# A nanobody against bacterial lumazine synthase, one edit at a time

Our target is bacterial 6,7-dimethyl-8-ribityllumazine synthase.

Here is its sequence: MPAKVPFDPRPANPADAWALVVVSRFNEGVTRRLLDGARAALREEGFADGRVDVVWVPGAFELPVALHRGIETGRYAIGVALGAVIRGETPHFDYVSDTASHGIMAVSTRFGVPVGFGLLTCDTLGQALARAGGEAGNKGEEAAHAAVETLRALAAFRPGAAT

And here is our starting nanobody, numbered sequentially along the chain: EVQLVESGGGLVQPGGSLTLSCAASGFTVSDANMAWYRQAPGKKRELVAGIYRNGGTYYMDSVKGRFTISRDNAKNSVYLQMNSLRAEDTAVYYCAAQVFPTTEVAYYWGQGTLVTVSS

The two are predicted to dock like this:
């Protein structure tokens, strides 16, 4: 009877791995800053710039499908989802935020691939900018680091992992 | 039911070559991520090579340039061509599949095929 032991056919070492970053154009002034933070974090973690693919989508609602199509190729060891939804800019703020968040999680668990969650859901543009390289840090940077940290944590479940 | 059956292992001299085969049933190999792992006596199982749904590949550093992973969709099979074999390549080699049903990833392993590299 074959064991159902988890494994990953991709390297855990960032130097050999590919990353997918999906980013929404809606609120691009914010999301471009999130992307800058995510790229810097991935570089810091050891991903080569040439192995980080960036895919732009119209808005947060499209983040899950772009992640799904990219991650199902099998190429990417991690994903990072970047977006910004600001309450007064869309009449469906709660709906878009909830739908995107659940969709991103569903992709991550379906494929067993860590996805960093860099979707800002804020009441004001000022709050979003503060978290996109302002005084409250950069959520894109945090999301990328979290994805890589999760990748390292999941290495414990690969066959042959150190005890 | 999903099954993975490895074959092609055996005794070979250093510098020799072998081709390992993995015949899959219960899923289509081009819809899965496929891998070869190996486990030497007293050592932990390690990833040797992978081939992804999109045809991209991965090799561990010690086998790059010597081993080639491939698949034949018509035969629903995955192969590991091993050239310039060394004593350190002696191990049981396992075919493994990462398959994507509708809600969660599923993992399958073959029973292994022994490769012995010795003079």

Every structure and binding outcome we discuss is a computational prediction, and none has been measured.

## Trial 1: Y107→V

We begin in the nanobody's CDR3, where Y107 lies along target residues K4, V5, P6 and F7. Y107→V trades its ring for a short, branched side chain.

Predicted affinity falls sharply, and the starting design remains the incumbent, our best so far. The variant cannot be placed reliably on the target, so we have no new contacts to inspect. Presumably valine cannot reproduce tyrosine's fit along this stretch.

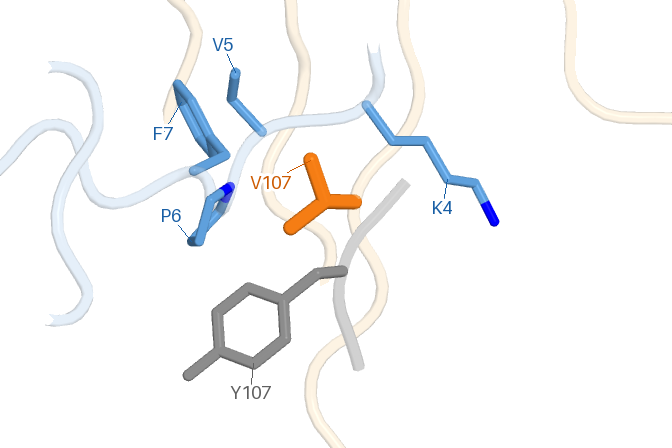
Y107→V beside target K4, V5, P6 and F7, with the old side chain gray, the new one orange and target residues blue. Throughout, dashed lines are the polar contacts of just the one model drawn; the text counts only contacts that most of the models share.

## Trial 2: N33→P

Now to CDR1, where N33 rests against the target's P9. We replace it with proline.

This edit is predicted to diminish binding greatly, and we discard it. No convincing complex emerges. Proline restricts the backbone and lacks asparagine's hydrogen-bond donors, so it may distort the surface that receives the target's P9.

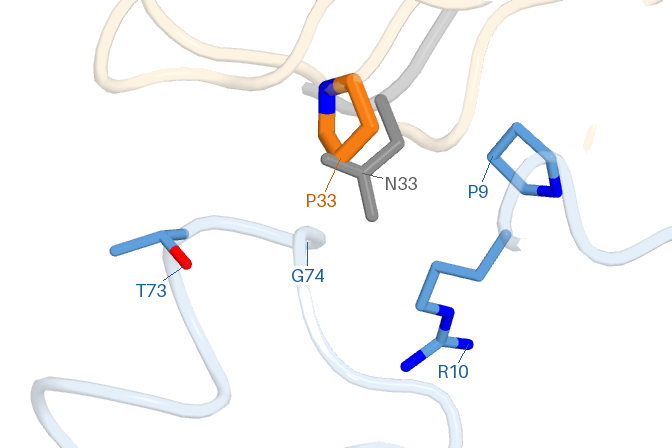
N33→P with target P9, R10, T73 and G74.

## Trial 3: N54→D

In CDR2, N54 touches the target's T73, and their backbones share a hydrogen bond. N54→D keeps nearly the same shape and adds a negative charge.

Predicted binding is stronger, and this variant becomes the incumbent. D54 preserves both contacts with T73 and adds a salt bridge to the target's R75. An extra polar interaction from a side chain that still fits is a plausible reason, though we cannot conclude that the charge is required.

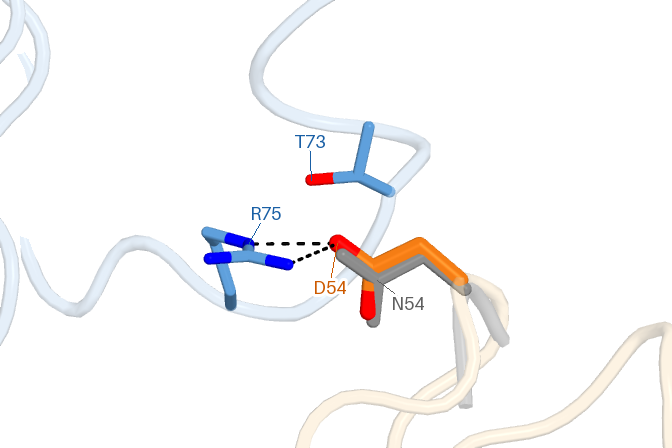
N54→D next to target T73 and R75.

## Trial 4: Y107→F

In the incumbent, the nanobody's Y107 lies against target V5, P6 and F7. Y107→F removes its hydroxyl and leaves the ring.

The edit is expected to reduce affinity severely, so tyrosine stays. The variant has no dependable bound arrangement. Apparently the ring alone is insufficient, yet the contacts show no hydrogen bond from the hydroxyl to the target, leaving its importance unexplained.

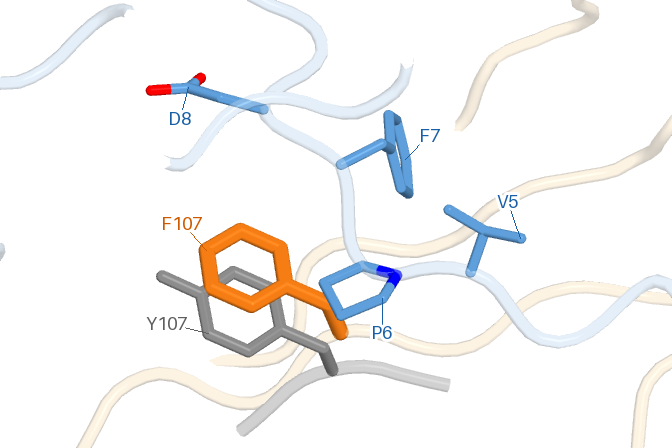
Y107→F alongside target V5, P6, F7 and D8.

## Trial 5: Q98→V

Consider Q98 in CDR3, which touches target F7 and P9 and hydrogen-bonds to the backbone of F7. Q98→V makes it shorter and nonpolar.

Predicted binding is much weaker, and we keep glutamine. The model finds no trustworthy placement for the variant. An exposed target backbone needs polar partners, and valine probably fails because it has neither the reach nor the amide to serve as one.

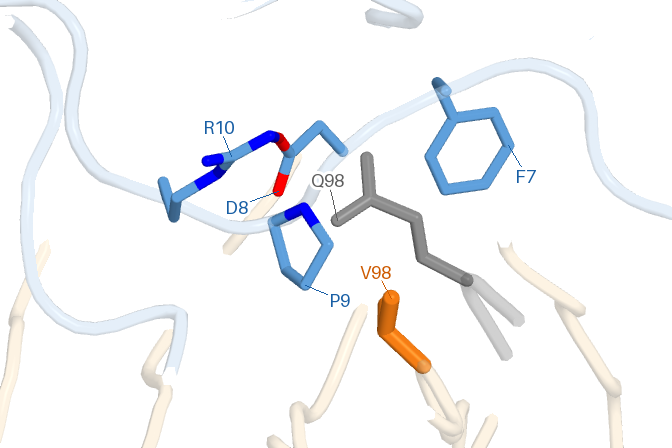
Q98→V near target F7, D8, P9 and R10.

## Trial 6: D54→S

Back in CDR2, D54 contacts the target's T73, bonds with it backbone to backbone, and pairs with the charge of target R75. D54→S substitutes a small, neutral side chain.

Predicted affinity is about the same, and the incumbent keeps D54. Serine loses the salt bridge but retains the T73 contacts and adds a hydrogen bond to that residue's backbone. Next door, the nanobody's R53 gains a salt bridge to target E72. These gains may offset the loss, suggesting that this patch accepts different polar arrangements.

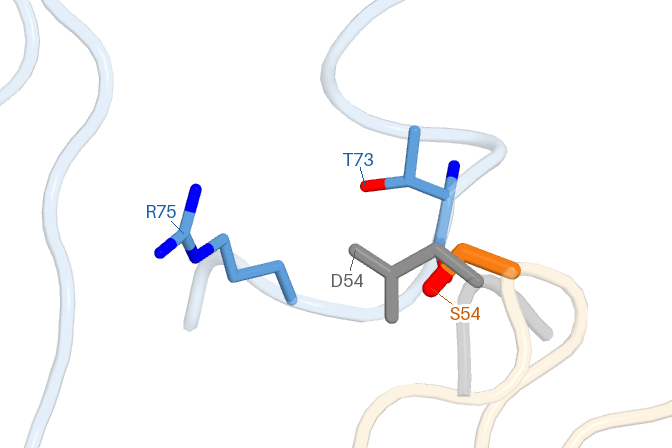
D54→S with target T73 and R75.

## Trial 7: F100→W

F100, in CDR3, leans on the target's F111. With F100→W we get a larger ring system that can also donate a hydrogen bond.

Predicted binding is essentially unchanged, so F100 stays. The tryptophan touches target R110 and F111 and hydrogen-bonds to the F111 backbone. Meanwhile, the nanobody's Y52 loses both its packing and its hydrogen bond with target P9. A local gain seems to be paid for elsewhere in the interface.

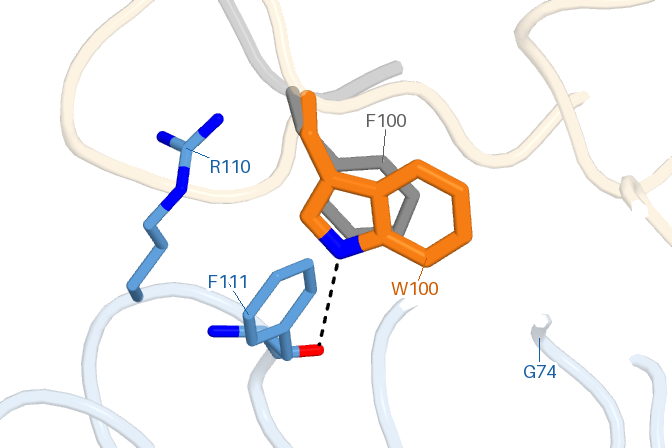
F100→W among target G74, R110 and F111.

## Trial 8: Y52→W

Let's turn to Y52 itself. This CDR2 residue contacts target P9, R10, G74 and R75, and hydrogen-bonds to the backbone of P9. Y52→W enlarges the ring and moves its polar group.

Here predicted affinity falls steeply, and the incumbent stands. We get no reliable complex. Tyrosine sits where two target loops meet, and tryptophan likely cannot match its combination of shape and hydrogen-bond geometry there.

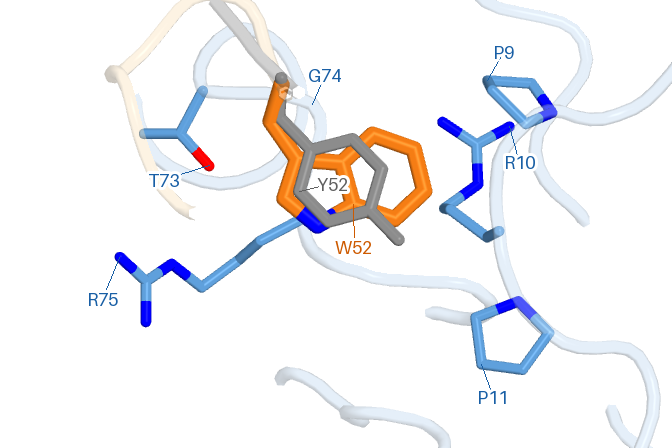
Y52→W, laid onto the earlier design's pose, with target P9, R10, P11, T73, G74 and R75.

## Trial 9: Y108→F

Y108 in CDR3 only brushes the target's M1, P2, A3 and F7. Y108→F takes away its hydroxyl.

The change is predicted to diminish binding, and we leave it behind. Phenylalanine still grazes target A3 and F7, but no longer M1 or P2. Over in CDR2, R53 loses its contact with target E72 and its backbone hydrogen bond with T73. The hydroxyl may help set how the nanobody sits, although the link between these sites is unclear.

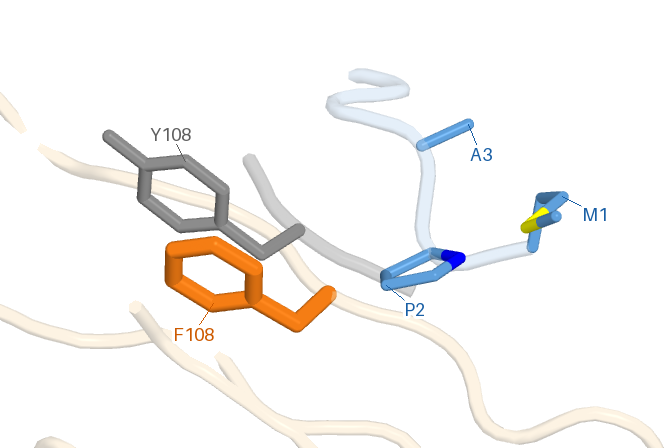
Y108→F beside target M1, P2 and A3.

## Trial 10: V105→Q

In the incumbent's CDR3, V105 makes only glancing contact with the target's R110. V105→Q introduces a longer, polar side chain.

Predicted binding is far weaker, so valine remains. No bound arrangement is credible, and so light a contact hardly explains the loss. In the starting complex, however, V105 shares a backbone hydrogen bond with target R110 and touches F111. Perhaps its compact, branched shape holds CDR3 in a form suited to that helix end.

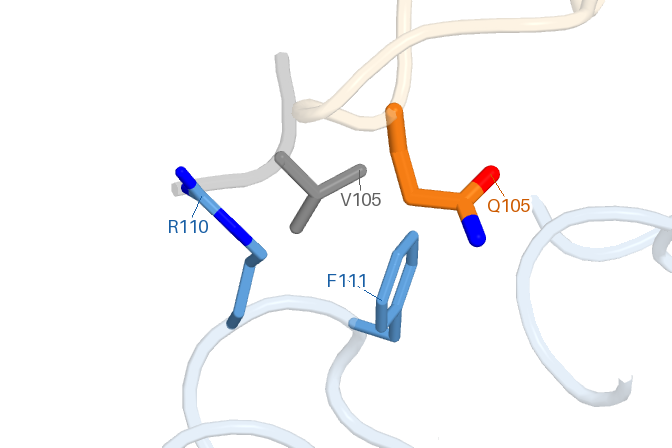
V105→Q near target R110 and F111.

## Trial 11: A35→V

A35, in CDR1, sits just within reach of target F7 and P9. A35→V adds two methyl groups.

That addition is expected to reduce affinity greatly, and we retain alanine. The model cannot settle on a complex. Light contact need not mean spare room, and valine may crowd either the target or neighboring nanobody side chains.

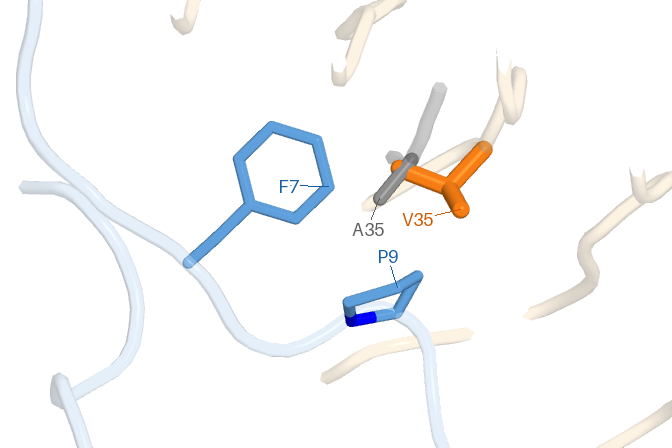
A35→V facing target F7 and P9.

## Trial 12: Y52→F

We return to the nanobody's Y52, set among target P9, R10, G74 and R75 and hydrogen-bonded to the P9 backbone. Y52→F keeps the ring without the hydroxyl.

Predicted affinity falls a long way, and the incumbent is unchanged. The variant's position on the target is uncertain. Losing the hydrogen bond is a natural suspect, but that bond also disappears in trial 7 at no net cost. With tryptophan failing too, the site probably favors tyrosine's overall shape and polarity.

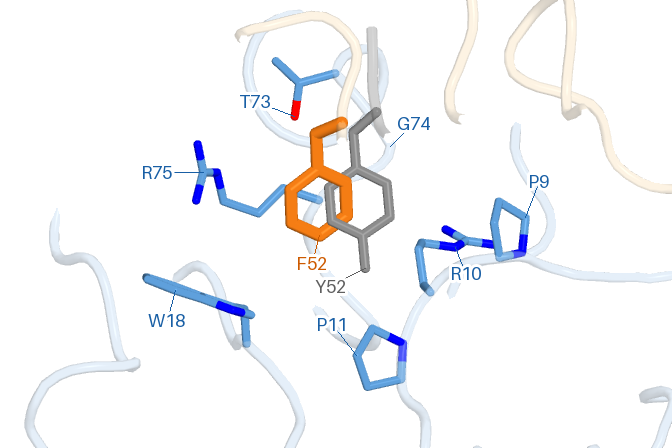
Y52→F with target P9, R10, P11, W18, T73, G74 and R75.

## Trial 13: Y108→K

Recall that the nanobody's Y108 skims target M1, P2, A3 and F7. Y108→K replaces its ring with a flexible, positively charged chain.

The edit is predicted to diminish binding severely, so we keep tyrosine. There is no dependable complex to examine. Since lysine fares worse than phenylalanine, the ring may support the base of CDR3. Repulsion from the target's nearby K4 could also contribute.

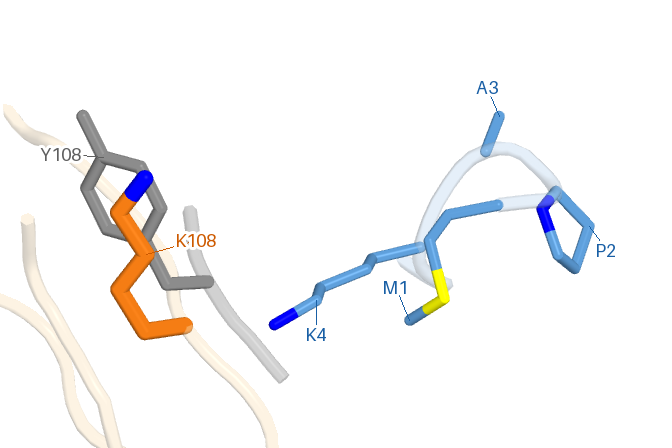
Y108→K alongside target M1, P2, A3 and K4.

## Trial 14: Y107→G

Its CDR3 neighbor Y107 covers target V5, P6 and F7. Y107→G removes the side chain altogether.

Predicted binding is much weaker, and Y107 stays. The variant finds no convincing seat on the target. Glycine gives up the packing surface and may loosen the loop. Taken with valine and phenylalanine, it suggests that this position needs the whole tyrosine.

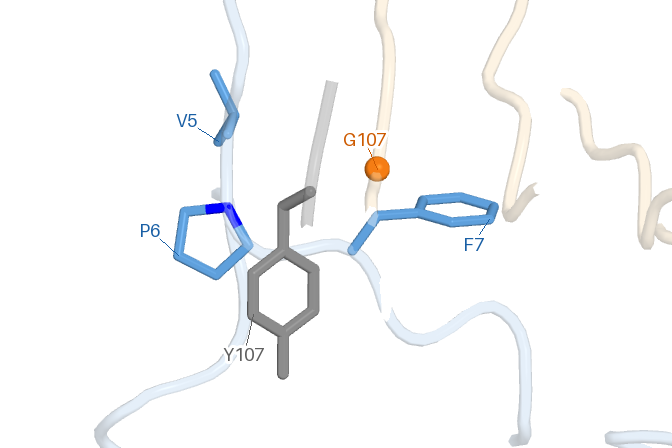
Y107→G next to target V5, P6 and F7.

## Trial 15: Y58→V

Y58, in CDR2, rests on the target's P11. Y58→V puts a small hydrophobic side chain in place of the ring.

Predicted affinity rises, giving us a new incumbent that carries N54→D + Y58→V. Valine only grazes target P9 and P11, while the nanobody's W109 gains contact with target M1. The nanobody's Y37 and Y52 lose their hydrogen bonds to the backbones of target D8 and P9, respectively, and its Q98 loses contact with P9.

These contacts don't readily explain the gain. Possibly the smaller side chain lets the target's N-terminal stretch settle more comfortably.

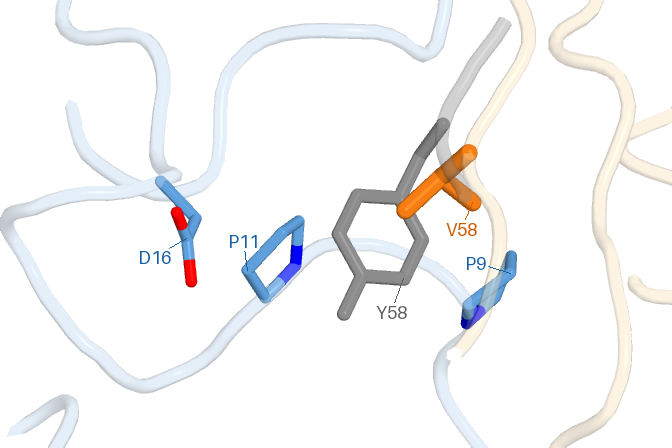
Y58→V near target P9, P11 and D16.

## Trial 16: R53→I

In this incumbent, R53 of CDR2 lies against the target's E72 and hydrogen-bonds to its backbone. R53→I exchanges a long, charged side chain for a branched, nonpolar one.

The edit is predicted to boost binding, and we carry it forward. I53 now rests on target T73, with a hydrogen bond between their backbones. Elsewhere in the nanobody, Y52 regains its bond to the target's P9 backbone, the F100 backbone bonds to target R110, and E104 contacts target T109. Isoleucine may seat CDR2 in a way that also helps CDR3 engage.

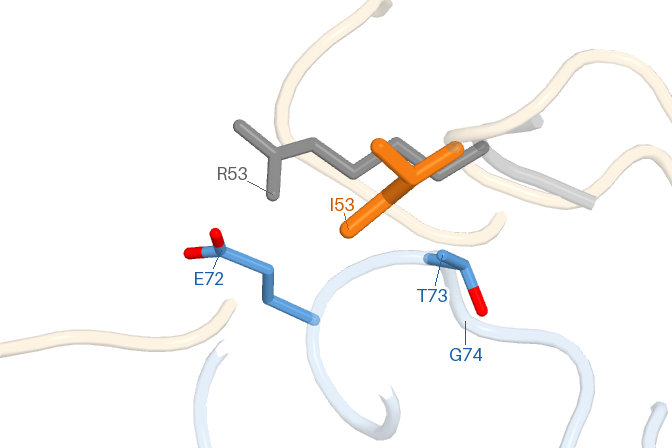
R53→I with target E72, T73 and G74.

## What this target wants from a binder

Our best design overall carries R53→I + N54→D + Y58→V, all in CDR2, and its predicted binding is far stronger than the starting nanobody's.

Here is its sequence: EVQLVESGGGLVQPGGSLTLSCAASGFTVSDANMAWYRQAPGKKRELVAGIYIDGGTVYMDSVKGRFTISRDNAKNSVYLQMNSLRAEDTAVYYCAAQVFPTTEVAYYWGQGTLVTVSS

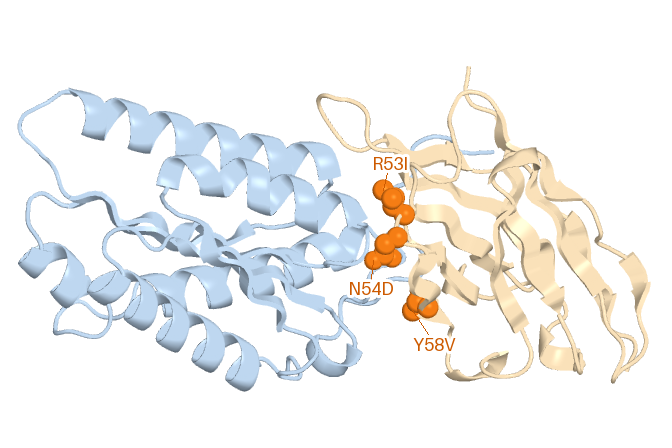
The whole final complex, with the target pale blue, the nanobody pale orange and the side chains from R53→I + N54→D + Y58→V as orange spheres.

So what should we take away? The predictions favor a close fit around the target's N-terminal stretch, especially F7 and P9. On the nanobody, that means tyrosine at 107 along the strand, glutamine at 98 to bond with its backbone, a small alanine at 35, and asparagine at 33 and tyrosine at 52 to span target P9 and G74. Framework residues Y37 and W109 also contact target F7 and P159, though no trial tests them.

Near target T73 and R75, the predictions prefer isoleucine to arginine at nanobody position 53, and aspartate or serine at 54. At 58, valine does better than tyrosine. Against target R110 and F111, nanobody position 100 accepts phenylalanine or tryptophan, while 105 favors valine over glutamine.

Finally, the predictions argue against proline at nanobody position 33, extra bulk at 35, a short nonpolar residue at 98, and replacing Y52, Y107 or Y108, even with phenylalanine. They also caution us against treating a residue as free to change merely because it makes little contact with the target.